Mutating a minibinder against an IrrE-like protein from Weissella

A tryptophan in an acidic loop is the landmark of this site on the IrrE N-terminal-like domain-containing protein from Weissella. Beside it lie strands bearing phenylalanines and a second loop with a glutamate and a histidine. All structures and binding outcomes here come from computation, and none has been measured.

The target, possibly one domain of the full protein: MIPNNLEEVEALLDMKIYQAGIQLFEDEWESDDPDVAFRTNDDEYLIIMNTNFKTPYTRVHRKAHEFSHTLYSDIQHGEAYHFSPYLRNKDEVVANHGGIKILTEIIYHEMPLEERDWMKFMDVMNLPIEYESIVQECVRTA

The starting 90-residue minibinder: DEEARRRRARFRRMALRNIKKRLKELGIDLDVDGAEDADELLAVVGPWHDRYKEDPSIVPGGYTPEQARRLELMIYVIDQLKVQQAIDRQ

Predicted starting complex, target first:
Amino acid sequence: MIPNNLEEVEALLDMKIYQAGIQLFEDEWESDDPDVAFRTNDDEYLIIMNTNFKTPYTRVHRKAHEFSHTLYSDIQHGEAYHFSPYLRNKDEVVANHGGIKILTEIIYHEMPLEERDWMKFMDVMNLPIEYESIVQECVRTA
Amino acid sequence: DEEARRRRARFRRMALRNIKKRLKELGIDLDVDGAEDADELLAVVGPWHDRYKEDPSIVPGGYTPEQARRLELMIYVIDQLKVQQAIDRQ
């Protein structure tokens, strides 16, 4: 159940990242430095989470967003994508949608539709109102 | 293209700035501040890292498993930024 707590959701997300062969790096960087999805020249994927990143978004949402980049943004060798939820370009739109889809599947896929509370998801994830349609869709179809 | 090249350069600067800070916090008493790019940073830290791999006791008290993992990831990232930088300069 959301929030059975965000720690459990994040642990399941971490397991999916690990199973995908992606290295997860957490460190305290400058507060203005966003999280990153990076594809190395060795064809490895890194997710770099900045534990000091100054943002209203939850860590689990930000991590799912970066994971979505590794899955859906076709990152080129040596390229990095940043957590940039306000940008409207194709790759960020895809990553935003994919991140929400990943999280709602973790939380709701075995839950009956009548028990799925998309408004609670919005509140727990501290998501702005423009996420409502994506969240409703992802919760319904999870 | 030029926009992609600028994005890669921005990422390199961001990553190197933070990695230098973390290396100093790990007690690696090397002059990393003078390193202006990935090549220079690796030239400073690489020989030390080689010695560390041969003899971890050069770090008094050692690193926790988490510190050791962070060190290896930082070294790997520096190496990858060196490759990225070399490609961008072609």

Binder helix 1 runs past the target's W29 loop and its E79 to H82 segment, while helix 3 lies across target F25, F38 and T40. Each step mutates the incumbent, the best design so far, and is compared with it.

The first step is M14Y in helix 1, where the methionine rests against target W29, D33 and H82. The variant underperforms in silico. The tyrosine only grazes D33, which suggests that a rigid ring cannot settle where the flexible chain did.

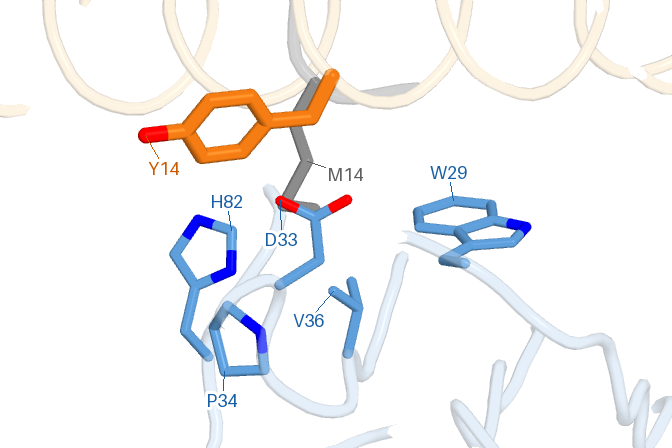
M14Y near target W29, D33 and H82, with the old side chain gray, the new one orange and target residues blue. Dashes in these pictures mark polar contacts in a single prediction; the text follows the consensus of the predictions, so the two can differ.

K21Y replaces a helix 1 lysine that forms a salt bridge with target E30. The modelled interaction gets weaker. The tyrosine finds no lasting partner, and binder R70 leaves target F25. Binder R22 gains a salt bridge with target E28, but this apparently does not make up for the lost charge pair.

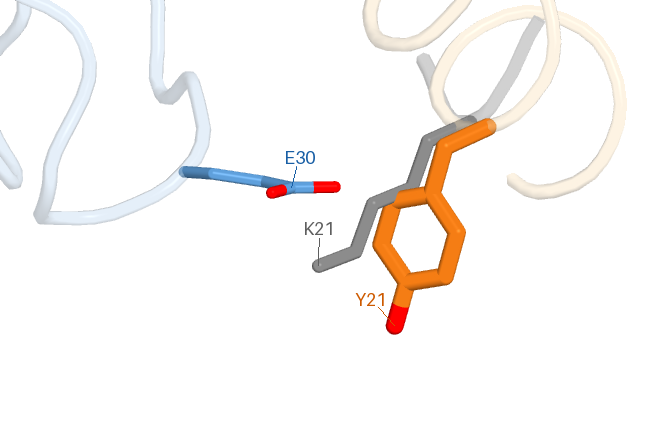
K21Y beside target E30.

F11E puts a carboxylate in place of the helix 1 ring that sits among target V36, F38, A80 and H82. The predicted effect is strongly negative, and the binder can no longer be placed reliably. A charge is probably costly in this largely nonpolar pocket, especially on so acidic a target.

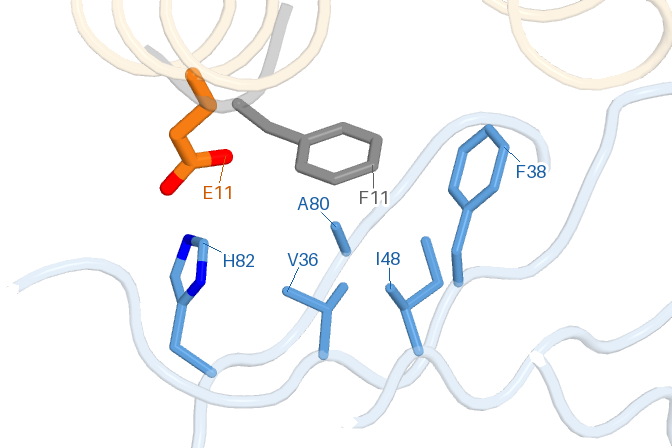
F11E laid onto the earlier pose, with target V36, F38, I48, A80 and H82.

Near the start of helix 1, A4I enlarges an alanine that just brushes target E79. This design underperforms in silico. The isoleucine only skims target Q76 and E79. Despite some added contacts elsewhere, binder R8 loses its salt bridge to E79 and binder Y76 its hydrogen bond to target T40. A branched hydrocarbon seems to offer this polar patch little.

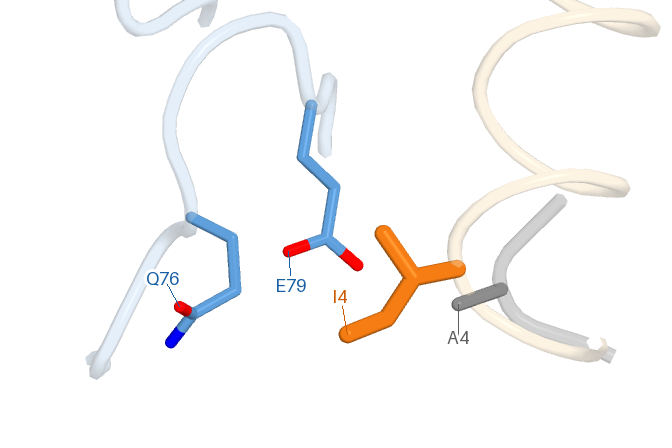
A4I near target Q76 and E79.

M14F/L81F changes the methionine lying against target W29, D33 and H82, along with a helix 3 leucine at the fringe of target F38. The modelled interaction gets weaker. Binder F81 now meets F38, and F14 keeps W29 and D33 but not H82, while binder N18 loses its hydrogen bonds to target E30 and D33. As with tyrosine, a ring at 14 may fit poorly, though the two mutations cannot be separated.

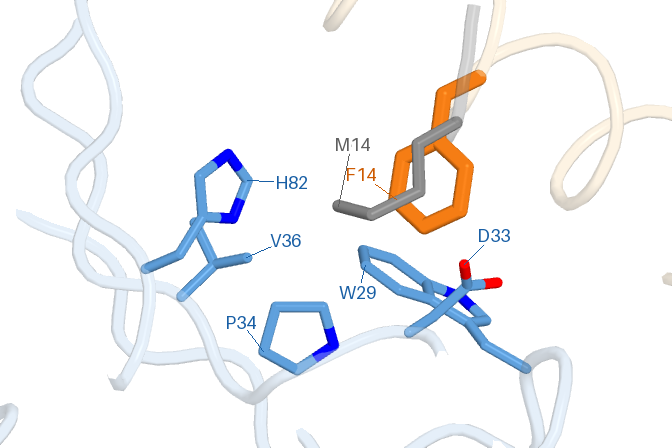
M14F among target W29, D33, P34, V36 and H82.

Q80H alters a helix 3 glutamine that lies against target F38 and T40 and hydrogen bonds to target D42 and the N41 backbone. The variant underperforms by a wide margin in silico. Histidine retains F38 and T40 but makes neither hydrogen bond, and binder R8 loses its salt bridge with target E79. The stiff, polar ring may occupy the space without satisfying its own polar atoms.

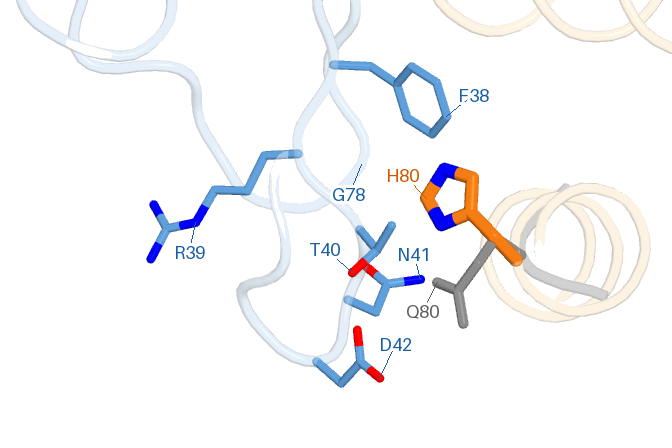
Q80H with target F38, T40, N41 and D42.

F11D/Y76F pairs a change to the ring in the target's V36, F38, A80 and H82 pocket with removal of the helix 3 hydroxyl that bonds to target T40 and D42. The predicted effect is heavily negative, and no dependable binding arrangement emerges. Given the glutamate result, the aspartate could account for this alone, so little can be said about Y76F.

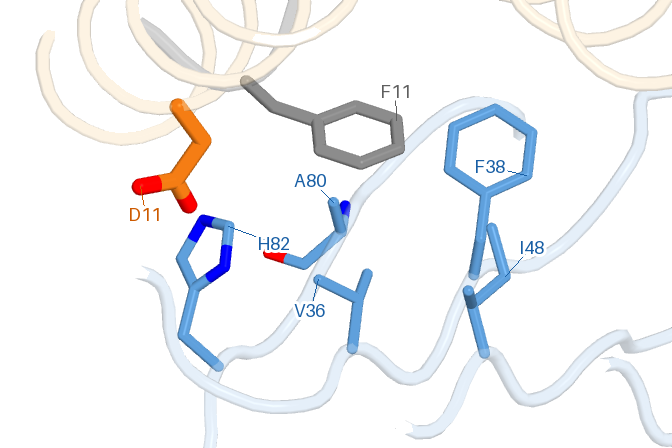
F11D with target V36, F38, I48, A80 and H82.

R17L exchanges the helix 1 arginine that pairs with target D33. The modelled interaction gets much weaker. Leucine stays out of regular contact, and neighbouring N18 loses its hydrogen bonds to target D33 and the E30 backbone. The arginine probably both complements the acidic loop and holds it where the asparagine can reach.

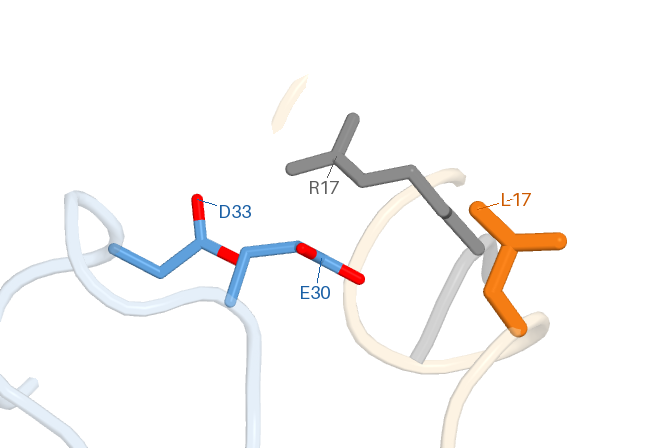
R17L near target E30 and D33.

N18L/R69L changes that asparagine, which leans on target W29 as well as bonding to E30 and D33, and a helix 3 arginine that grazes target L24. In silico the pair underperforms badly, leaving the binder's position uncertain. Leucine cannot form the asparagine's hydrogen bonds, a plausible cause, but R69L may contribute.

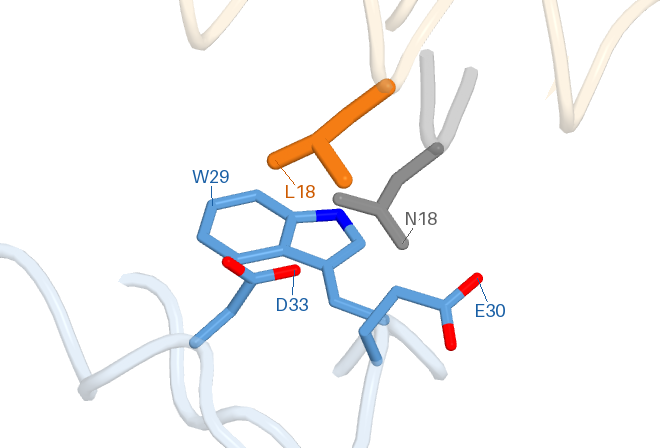
N18L with target W29, E30 and D33.

N18T/R70N revisits the same link to target W29, E30 and D33, and shortens a helix 3 arginine lying on target F25. The predicted effect is sharply negative, again without a trustworthy placement. Threonine is polar, but its shorter, branched side chain may not reach the asparagine's partners. The cost of R70N itself is unknown.

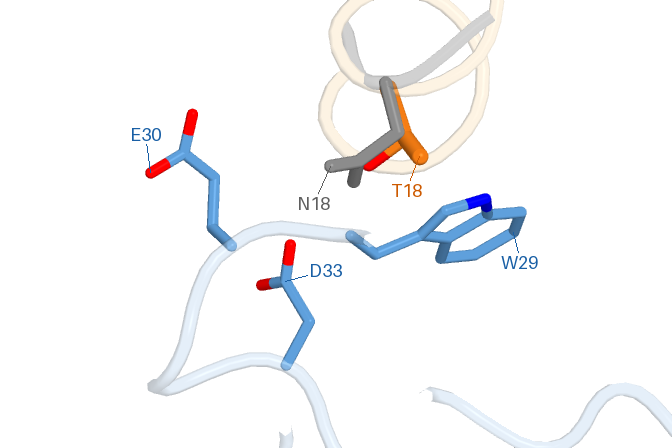
N18T laid onto the earlier pose, beside target W29, E30 and D33.

M14S/Q84S trims the methionine touching target W29, D33 and H82, and a helix 3 glutamine bonded to the target's G78 backbone. The modelled interaction is essentially unchanged, and the incumbent stays. Binder S14 still touches W29, while binder S84 hardly reaches G78. Binder R10 now meets target P34 and H82, and binder R7 meets target Y81, perhaps compensating. Position 14 appears to accept a small residue more readily than a ring.

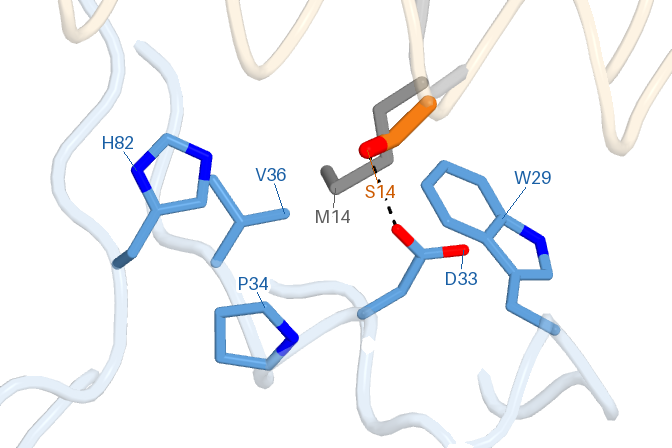
M14S near target W29, D33 and H82.

A4K/I19L changes the alanine at the edge of target E79 and a helix 1 isoleucine with no regular target partner. The variant outperforms in silico and becomes the incumbent. K4 lies against E79, L19 brushes target W29, and binder A15 also comes to rest on W29, though binder R22 loses its bond to the target's E28 backbone. A lysine beside an acid and a closer fit around the tryptophan could each help, and neither is isolated.

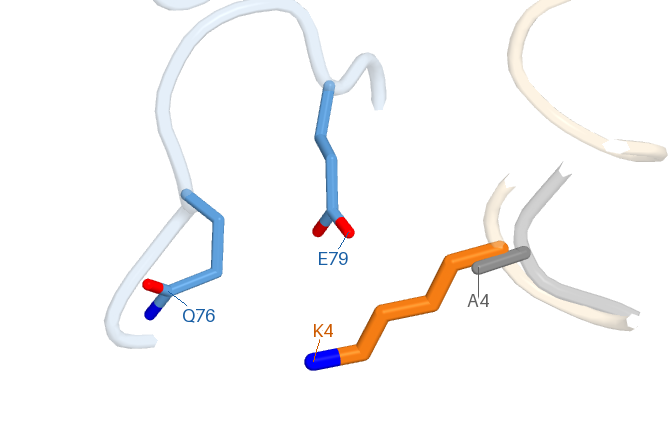
A4K beside target Q76 and E79.

K4N/R10V replaces the new lysine on target E79 and a helix 1 arginine in light contact with target H82. The predicted effect is negative. N4 scarcely reaches E79, V10 has no lasting contact, and binder R69 loses a hydrogen bond that the incumbent makes to the target's L24 backbone. Removing long, positive side chains from opposite an acidic surface is a likely cause.

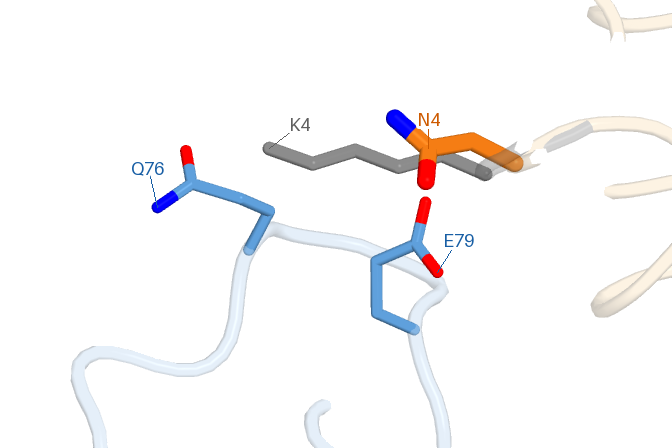
K4N beside target Q76 and E79.

N18V changes only the asparagine that touches target W29 and bonds to D33 and the E30 backbone. The modelled interaction gets far weaker. Valine keeps W29 but cannot make the hydrogen bonds, and the binder loses the contacts of A15 with W29 and R69 with target L24. Together with the leucine and threonine variants, this points to a need for asparagine's unbranched shape and polar amide.

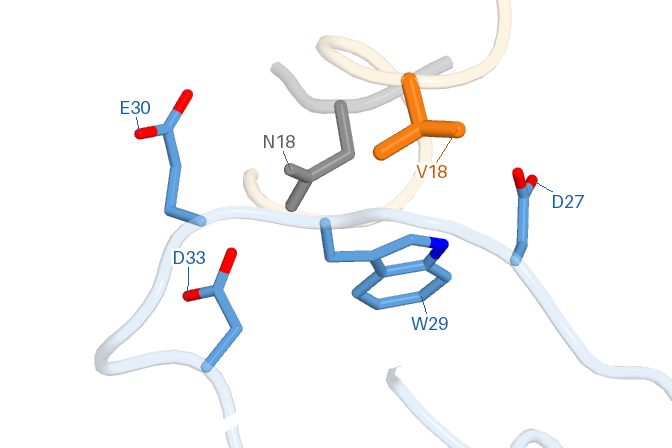
N18V with target D27, W29, E30 and D33.

A68K lengthens a helix 3 alanine that has no persistent contact with the target. The predicted effect is neutral, and the mutation is not kept. The lysine finds no partner either, so extra positive charge seems to do little this far from the target.

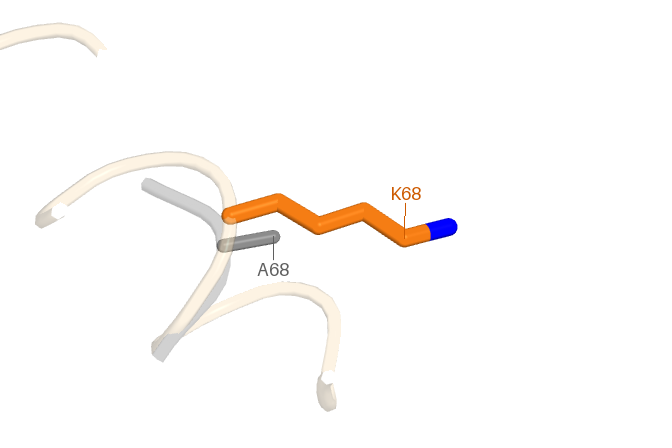
A68K, with no target residue near enough to be drawn.

K4R/V83A swaps the lysine on target E79 and shrinks a helix 3 valine resting on target N41. The design underperforms in silico. R4 touches target Q76 and forms a salt bridge with E79, but binder R8 loses its own bridge to that glutamate. A83 largely withdraws from N41, although binder Q80 gains a hydrogen bond there. The arginines may compete for one acid, or the lost valine contact may be responsible.

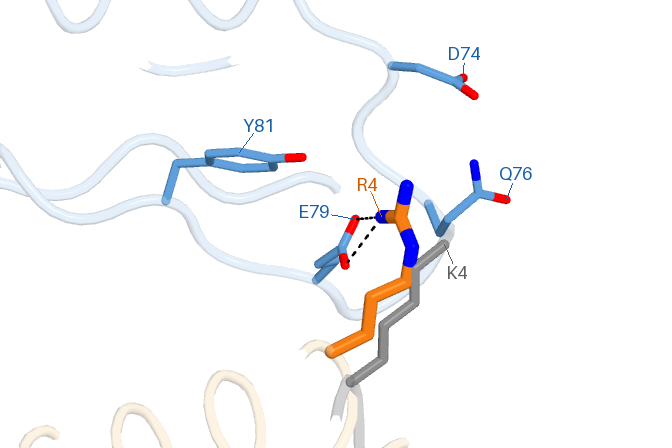
K4R among target D74, Q76, E79 and Y81.

R12K/R70K changes a helix 1 arginine with no regular target contact and the helix 3 arginine that, in this incumbent, pairs with target D27. The modelled interaction gets stronger, and both mutations are carried forward. K12 remains out of contact, while K70 keeps the salt bridge, lies on target F25 and bonds to the E26 backbone. Binder R7, R10 and Y76 gain target Y81, H82 and L46 respectively, while binder A15 and Q84 lose target W29 and G78. K70 is the likelier contributor, but it is not tested alone.

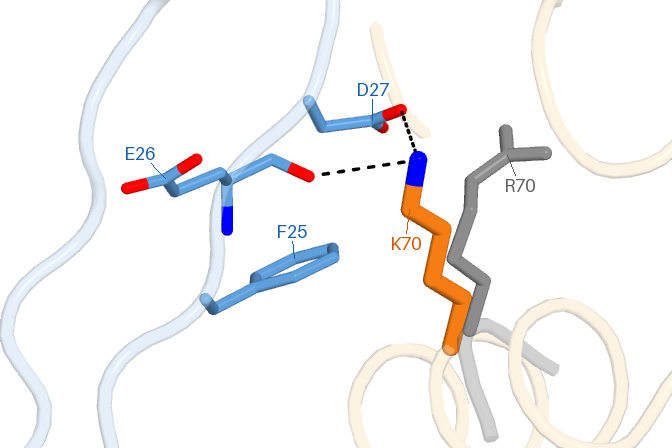
R70K with target F25, E26 and D27.

Q80L replaces the glutamine that contacts target F38 and T40 and hydrogen bonds to D42 and the N41 backbone. The predicted effect is positive, making this the new incumbent. Leucine sits against target F38 and G78, and the binder shifts. Binder E3 gains a hydrogen bond to target N89, and binder R7 touches target H82 and bonds to it through the backbone. Binder F11 leaves target F38 and I48, and N18 loses its bond to the E30 backbone. Since histidine also gives up the glutamine's hydrogen bonds, the difference probably lies in leucine's better nonpolar fit beside F38.

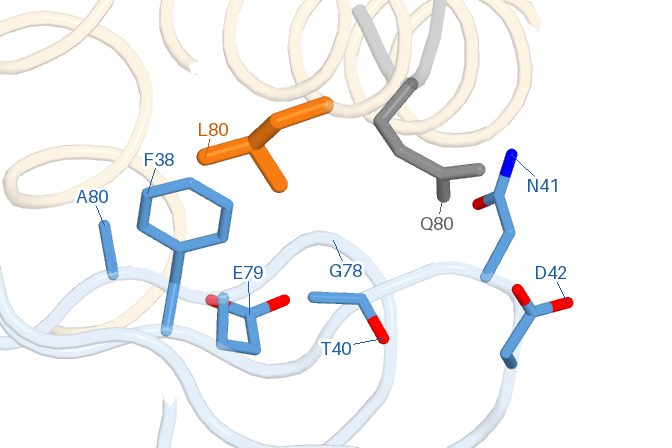
Q80L among target F38, T40, N41, D42 and G78.

The best design overall carries A4K/R12K/I19L/R70K/Q80L. It far outperforms the start in silico, and its interface is predicted with confidence.

Its sequence: DEEKRRRRARFKRMALRNLKKRLKELGIDLDVDGAEDADELLAVVGPWHDRYKEDPSIVPGGYTPEQARKLELMIYVIDLLKVQQAIDRQ

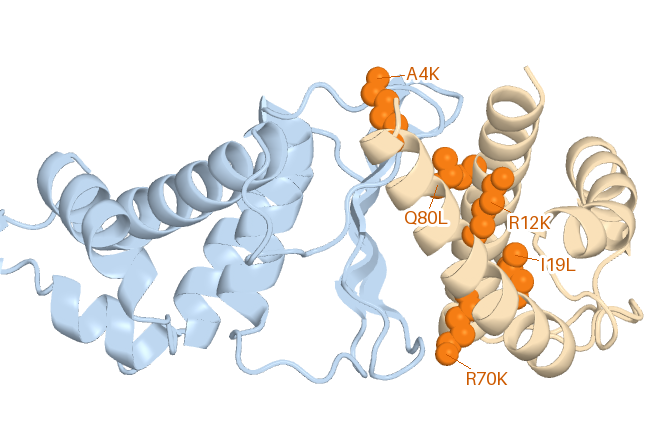
The final complex, with the target pale blue, the binder pale orange and side chains that differ from the start as orange spheres.

On helix 1, the predictions favor a nonpolar anchor ringed by positive charge. Binder F11 finally sits among target W29, V36, A80 and H82, and acids should be avoided in its place. Binder R17 and K21 are best kept opposite target D33 and E30, with R7 and R8 facing target E79 and R22 facing D27. Lysine at 4 is favored, though the evidence comes from paired mutations. Asparagine remains the preferred residue at 18, even though its final contact is with target W29 alone and hydrogen bonds may not be the whole explanation. Position 14 suits methionine and may tolerate serine, but designs with aromatic rings there are predicted to bind more weakly.

On helix 3, the predictions favor leucine over glutamine or histidine at 80, against target F38 and G78, and probably lysine at 70, opposite target D27. Binder L73 and Y76 cover target F25 and nearby strand residues, V77 meets target W29, and V83 lies by target H77 and G78, although none of these is tested individually. Added charge away from the interface, as at 68, brings no predicted gain, and a new salt bridge deserves caution when it takes a neighbour's partner.